# A nanobody against a bacterial CaMKII association domain

The surface this nanobody covers is a hydrophobic patch with a charged rim, assembled from a helix, a neighbouring loop and adjoining strands. It belongs to a calcium/calmodulin-dependent protein kinase II (CaMKII) association domain from Pseudomonadota.

Target sequence: MKRNLAERAQQLQGPRYRGARSTLVNWTEAVAAGQIEGILKLYAPDAVLVPTLSNEIVFSEDDRRRYFEFFLSDGVPSCEIKRDEVRIDQQNSTVLIGGIYCFVFPRKSGVEKVPARFLFTFEEFGTRWLITGHHSSRCV

Starting nanobody: QVQLVESGGGLVQPRGSLRLSCAASGFDLSDFTVSWYRQAPGKEREMVSTITAIGGSTNYSDSVKGRFTISRDNAKNTVYLHMNSLKPEDTAVYYCNARDWISSPWGQGTQVTVSS

Structure prediction before any mutation:
Amino acid sequence: MKRNLAERAQQLQGPRYRGARSTLVNWTEAVAAGQIEGILKLYAPDAVLVPTLSNEIVFSEDDRRRYFEFFLSDGVPSCEIKRDEVRIDQQNSTVLIGGIYCFVFPRKSGVEKVPARFLFTFEEFGTRWLITGHHSSRCV
Amino acid sequence: QVQLVESGGGLVQPRGSLRLSCAASGFDLSDFTVSWYRQAPGKEREMVSTITAIGGSTNYSDSVKGRFTISRDNAKNTVYLHMNSLKPEDTAVYYCNARDWISSPWGQGTQVTVSS
Repeated sequence: MKRNLAERAQQLQGPRYRGARSTLVNWTEAVAAGQIEGILKLYAPDAVLVPTLSNEIVFSEDDRRRYFEFFLSDGVPSCEIKRDEVRIDQQNSTVLIGGIYCFVFPRKSGVEKVPARFLFTFEEFGTRWLITGHHSSRCV
Repeated sequence: QVQLVESGGGLVQPRGSLRLSCAASGFDLSDFTVSWYRQAPGKEREMVSTITAIGGSTNYSDSVKGRFTISRDNAKNTVYLHMNSLKPEDTAVYYCNARDWISSPWGQGTQVTVSS
């Protein structure tokens, strides 16, 4: 049974959603800026990354750094969120955002678009919302 | 055991064509940036062509642009170098390199000889 529209609209105006959404937006901006440290600071120290360009699970901060250095090494894309859905767990202050984003790479002849599926989890740490889980895979 | 194996080299006449293959075993090549390099006797290894991990963008050295084409077949876990309009100057051992965020394995090379 789907949640009613009034309850969902109220959750999307709450501080949990705004905090998690802000971190997601900051993530897309850090990627587009090619700023490795800007990306890494958005992840919790023990965050789990299951990334597009690896069959390995990326768990440590050092491995996340190496992964994003590789991801950005052949060009810095913009990242456009095309569609998303959100789940908010108010009891544990956890937000899940899943959807489709598209990486847009500038190339010699136009642009190259790489759509991917994503799932992020966020938790509140002090005054900040950090990514605790991130899965990304190429669209079929 | 992680391996890259090049094949398809050989002796060919000028203006001839060859297709080199770089086949991966023990790992999935689809998430790697793959480059072809070549090394002629007494010279340093030089980049020939690259195909990126994400998006599949290609790049070529000036000496091979318009004559060589790099392509990727993820179903066969293989990257190809299609070489056309071959010249004696293309004579070299051709090496395949794959890199991702963890590793950068190399193949053992395949000899291409273009006779005059």

Every structure here is computed, and every outcome comes from comparing modelled interfaces, with nothing measured.

At the outset, the binder's CDR3 sets Trp101 among the target's Ser54, Val58, Asp63, Arg66, Tyr67 and Phe70. CDR2 places Ile54 against the target's Leu53, Phe71, Phe105 and Val114, while CDR1 meets the target's Leu53 and Arg138. Numbering runs sequentially along each chain and follows no antibody scheme. Each variant is made from the running best, initially the starting nanobody.

## CDR2 and the surroundings of the target's Asp74

The first mutation, A53V, enlarges a CDR2 alanine that rests on the target's Leu53 and Phe70 and has a backbone hydrogen bond to its Arg138. Should A53V be made, recognition of the target is predicted to deteriorate. The variant has no reliable placement and is dropped. A branched side chain may fit awkwardly in the loop as it stands.

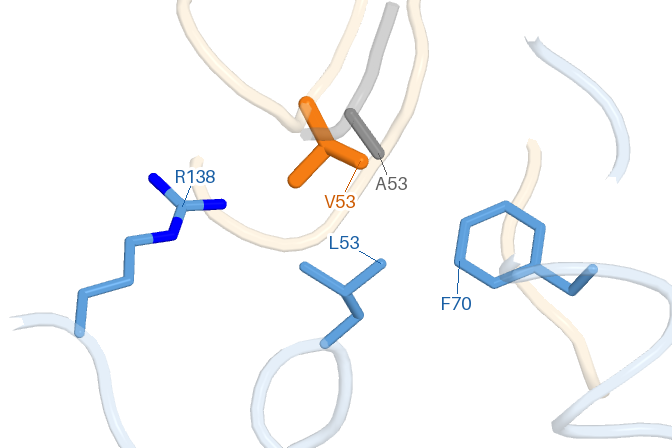
A53V beside the target's Leu53, Phe70 and Arg138, with the old side chain gray, the new one orange and target residues blue. Throughout, dashed lines are the polar contacts of just the one model drawn; some don't hold up in repeat predictions, and the text doesn't count them.

G55L adds a side chain where CDR2 only grazes the target's Glu112 and Val114. With G55L, the predicted affinity of the binder falls, so glycine stays. The complex is too uncertain to show what leucine does, and the contacts offer no explanation.

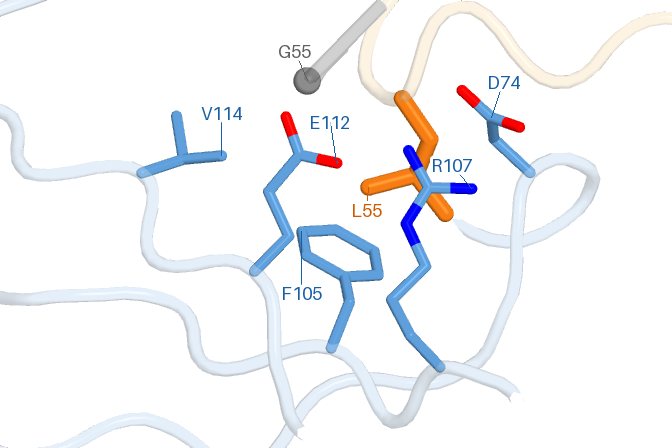
G55L with the target's Asp74, Phe105, Arg107, Glu112 and Val114.

In CDR3, R99G removes an arginine that hydrogen-bonds to the target's Ser73 and forms a salt bridge with its Asp74. R99G seems to diminish predicted affinity greatly and is discarded. No convincing binding mode remains. Either the lost positive charge or a more flexible loop could be responsible.

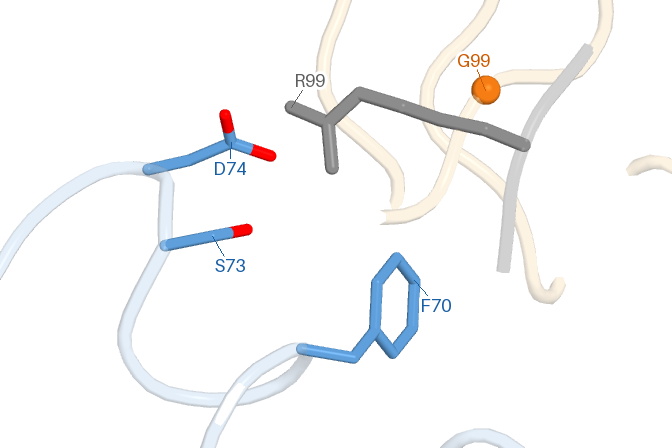
R99G laid onto the earlier design's pose, near the target's Phe70, Ser73 and Asp74.

T52H replaces a CDR2 threonine that leans on that same Asp74. Think of T52H as a roughly neutral mutation for predicted binding. The histidine and the binder's Ser57 both gain hydrogen bonds to Asp74, but the binder's Thr33 and Arg99 lose their bonds to it, and its Asn59 lets go of the target's Lys108. Gains and losses plausibly cancel, and the running best is unchanged.

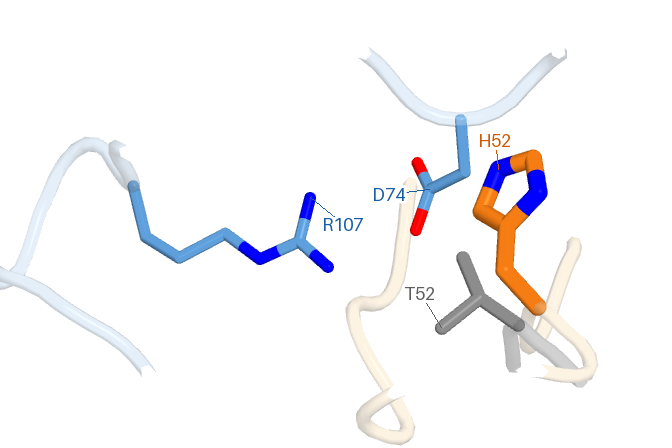
T52H with the target's Asp74 and Arg107.

S30N, G56N and R99W come together. The binder's Ser30 and Gly56 merely brush the target's Arg138 and Glu112, respectively, while Arg99 holds the target's Ser73 and Asp74. Should these mutations be made, recognition is expected to deteriorate sharply. The variant cannot be placed with confidence and is set aside. Losing arginine is a reasonable suspect after R99G, though the asparagines may contribute.

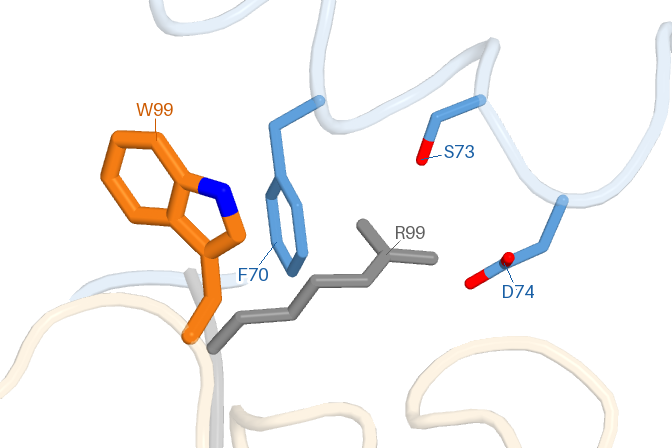
R99W superposed on the earlier design's pose, with the target's Phe70, Ser73 and Asp74.

## CDR3 at the target's Glu56

I102K changes a CDR3 isoleucine that lies against the target's Glu56. With I102K, the computed affinity rises substantially, and this variant becomes the running best. Lysine keeps the packing and adds a salt bridge to the glutamate. Its methylene chain probably does the isoleucine's job while its amino group answers the charge.

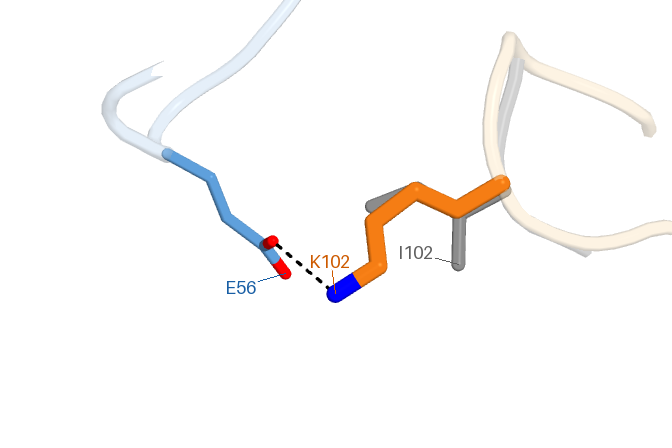
I102K beside the target's Glu56.

## From the target's Leu53 loop to its helix

T52S, A53V and G55T all fall in CDR2, where Thr52 touches the target's Asp74, Ala53 meets its Phe70 and Arg138, and Gly55 skims its Glu112 and Val114. The combination seems to diminish modelled affinity and is not kept. Ser52 and Thr55 hydrogen-bond to the target's Asp74, Thr55 also bonds to its Arg107, and Val53 reaches its Leu53. However, the binder's Asp31 loses its packing and salt bridge, and Thr33 its hydrogen bond. CDR2 may be gaining at the expense of CDR1.

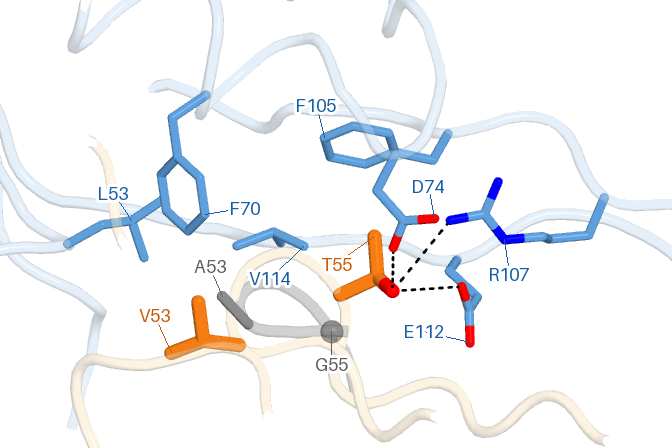
A53V and G55T among the target's Leu53, Phe70, Asp74, Phe105, Arg107, Glu112 and Val114.

D31L, T52L and R99L put a leucine in each CDR. The binder's Asp31 contacts the target's Leu53 and pairs with its Arg138, while Thr52 and Arg99 both engage the target's Asp74. Think of this set as a major downgrade to predicted binding. It yields no trustworthy complex and is dropped. Stripping polar partners from charged target residues could be costly, but the blame cannot be divided.

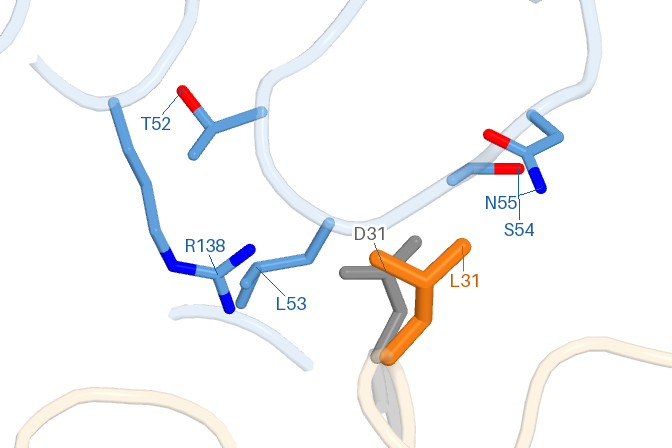
D31L laid onto the earlier design's pose, by the target's Thr52, Leu53, Ser54, Asn55 and Arg138.

D31I, R99K and D100S again replace the binder's salt-bridging Asp31 and Arg99, along with Asp100, which rests on the target's Phe70. Should these mutations be made, recognition is predicted to improve, and all are carried forward. Ile31 lies along the target's Leu53, Ser54 and Asn55, and the binder's Asp28 gains a hydrogen bond to Asn55. Lys99 and Ser100 hardly reach Phe70. Better packing on the target loop is a plausible source of the gain, though it is not isolated. The old salt bridges at binder positions 31 and 99 are evidently dispensable here.

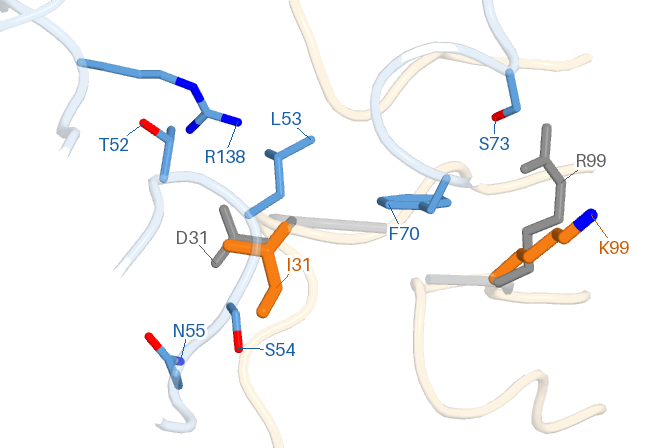
D31I and R99K with the target's Thr52 to Asn55, Phe70, Ser73 and Arg138.

The next variant carries I31Y, T52S and K99R, changing the isoleucine on the target loop, the threonine against the target's Asp74 and the lysine near its Phe70. With these mutations, predicted affinity stays about where it was, and the running best stands. Tyr31 extends to the target's Thr52, Ser52 bonds to its Asp74, and Arg99 recovers its former partners. Meanwhile the binder's Asp28 loses its hydrogen bond and Lys102 its packing, which may offset the gains.

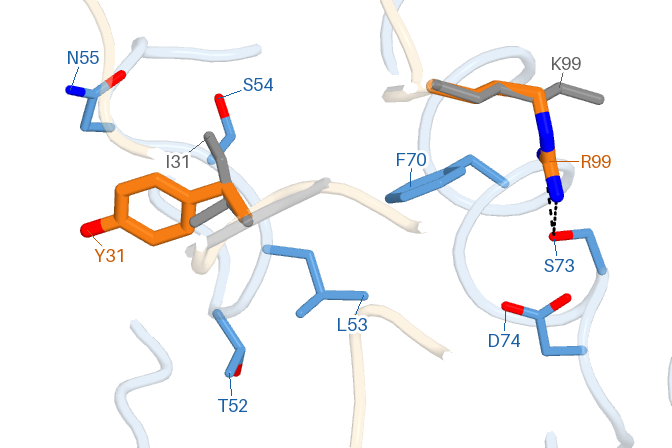
I31Y and K99R with the target's Thr52 to Asn55, Phe70, Ser73 and Asp74.

I31M, A53L and S100Y alter the same isoleucine, the alanine against the target's Leu53 and Phe70, and the serine at the edge of Phe70. Together they seem to diminish computed affinity severely, leaving no dependable pose, and none is retained. Crowding around Phe70 by leucine and tyrosine is one possibility.

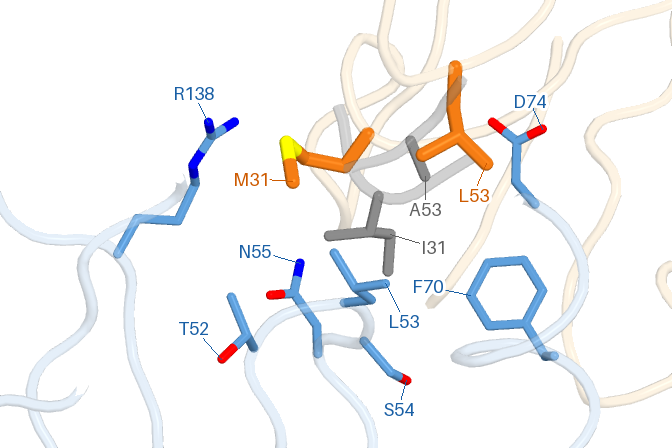
I31M and A53L with the target's Thr52 to Asn55, Phe70, Asp74 and Arg138.

## The CDR2 tip and the target's strands

G56D replaces a CDR2 glycine in glancing contact with the target's Glu112. Think of G56D as a large downgrade to predicted binding. The binder finds no well-defined position, and glycine stays. Repulsion from Glu112 or lost backbone freedom might matter in this version of the loop.

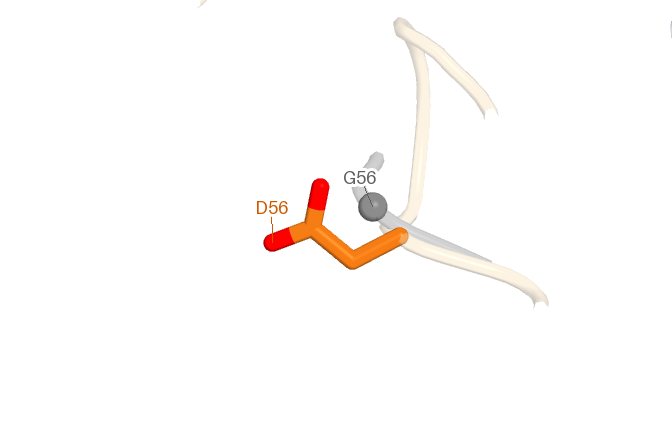
G56D, with no target residue close enough to be drawn.

A53V, G55I and G56D now change the alanine on the target's Leu53 and Phe70 together with both glycines near its Glu112. Should all three be made, recognition is predicted to improve, making this the running best. Ile55 packs against the target's Phe105, Arg107 and Glu112, with backbone hydrogen bonds to its Asp74 and Arg107. The binder's Thr52 and Ile54 also gain hydrogen bonds to Asp74, which Asp56 only brushes. Val53 keeps alanine's packing without the bond to the target's Arg138, and CDR1 gives up hydrogen bonds too.

A53V and G56D each hurt alone in earlier backgrounds, so context matters. Ile55 may reseat the loop in a way that accommodates them, but G55I is never tested by itself.

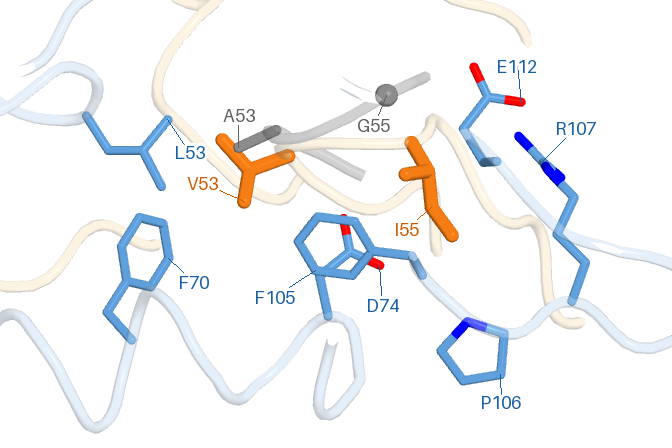
G55I and A53V with the target's Leu53, Phe70, Asp74, Phe105, Pro106, Arg107 and Glu112.

## The pockets around the binder's Trp101 and Ile54

I31H, N59D and W101I affect the binder's isoleucine on the Leu53 loop, an asparagine with no steady partner, and the tryptophan that lies against the target helix and hydrogen-bonds to the target's Ser54. With these mutations, modelled affinity falls steeply, and the variant is dropped. No credible complex emerges. Isoleucine probably cannot fill the space of an indole, although the other changes may share responsibility.

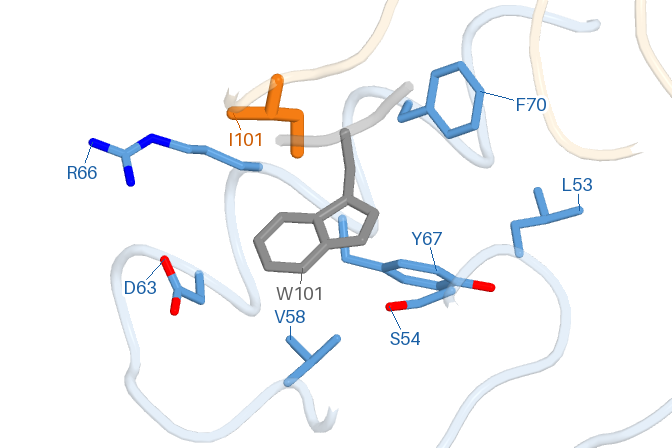
W101I laid onto the earlier design's pose, among the target's Leu53, Ser54, Val58, Asp63, Arg66, Tyr67 and Phe70.

I31D and I55G revert the isoleucines on the target's loop and strands, while W101F puts a smaller ring in the tryptophan's pocket. This set seems to diminish predicted affinity greatly and is not adopted. Phe101 keeps the packing partners but cannot hydrogen-bond to the target's Ser54. Gly55 gives up the isoleucine's hold, and the binder's Ile54 loses the target's Asp74 and Val114. New bonds, including those from Asp31 to the target's Asn55, apparently do not compensate.

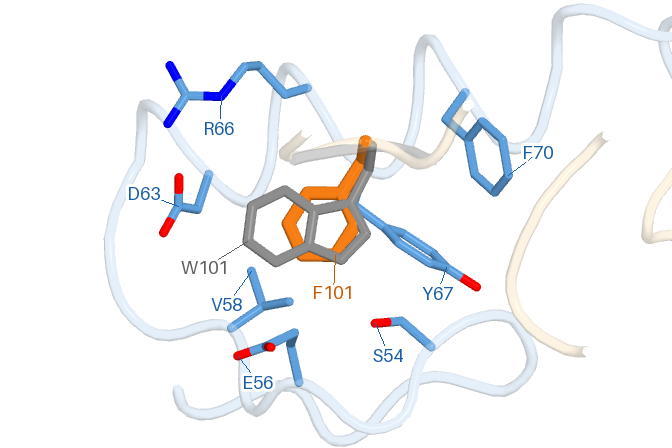
W101F among the target's Ser54, Glu56, Val58, Asp63, Arg66, Tyr67 and Phe70.

I55T, W101Y and K102L replace the isoleucine against the target's Phe105, the pocket tryptophan and the lysine paired with the target's Glu56. Think of them as a severe downgrade to expected binding, so the running best stays. Thr55 remains well connected, and Tyr101 bonds to the target's Ser54 but no longer touches its Asp63. Leu102 packs without a salt bridge. Given I102K, that lost charge pair likely explains part of the drop.

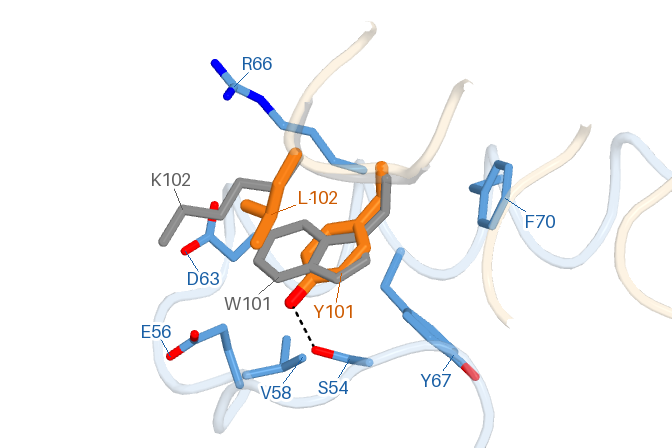
W101Y and K102L with the target's Ser54, Glu56, Val58, Asp63, Arg66, Tyr67 and Phe70.

I31T, I54S and I55L exchange the binder's isoleucines on the target's Leu53 loop, in its Phe71, Phe105 and Val114 cluster, and beside its Arg107, respectively. Should these mutations be made, recognition is predicted to deteriorate drastically. The pose becomes uncertain and the variant is discarded. A small polar serine would be a poor match for that hydrophobic cluster, though its effect cannot be separated from the others.

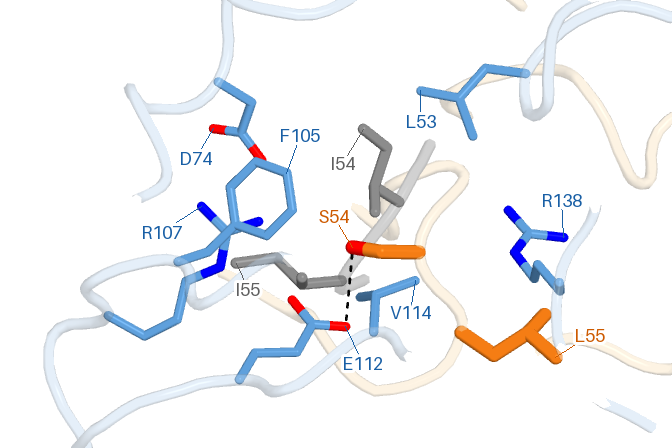
I54S and I55L with the target's Leu53, Asp74, Phe105, Arg107, Glu112, Val114 and Arg138.

## The interface as a whole

The best design overall carries D31I, A53V, G55I, G56D, R99K, D100S and I102K. Its interface is modelled with confidence, and its predicted binding is far better than that of the start.

Final sequence: QVQLVESGGGLVQPRGSLRLSCAASGFDLSIFTVSWYRQAPGKEREMVSTITVIIDSTNYSDSVKGRFTISRDNAKNTVYLHMNSLKPEDTAVYYCNAKSWKSSPWGQGTQVTVSS

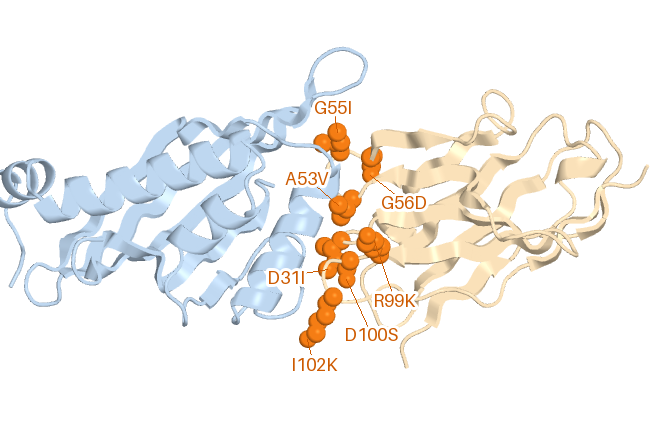
The final complex, with the target pale blue, the binder pale orange and side chains that differ from the start as orange spheres.

The predictions favor hydrophobic anchors with polar partners at the rim. The binder's Trp101 supplies a large ring against the target helix and a hydrogen bond to the target's Ser54, while Ile54 covers the target's Leu53, Phe71, Phe105 and Val114. Every variant replacing either anchor fares far worse, always alongside other mutations. The clearest single gain is a positive side chain at binder position 102, facing the target's Glu56.

The models also favor Ile31 along the target loop, a hydrogen-bonding residue at binder position 52 facing the target's Asp74, and Val53, Ile55 and Asp56 taken as a set. They disfavor introducing that valine or aspartate alone, and no variant with leucine at binder position 55 does well. Binder position 99 accepts lysine or arginine, but neutral residues are best avoided there, since every variant lacking that charge is predicted to bind much more weakly.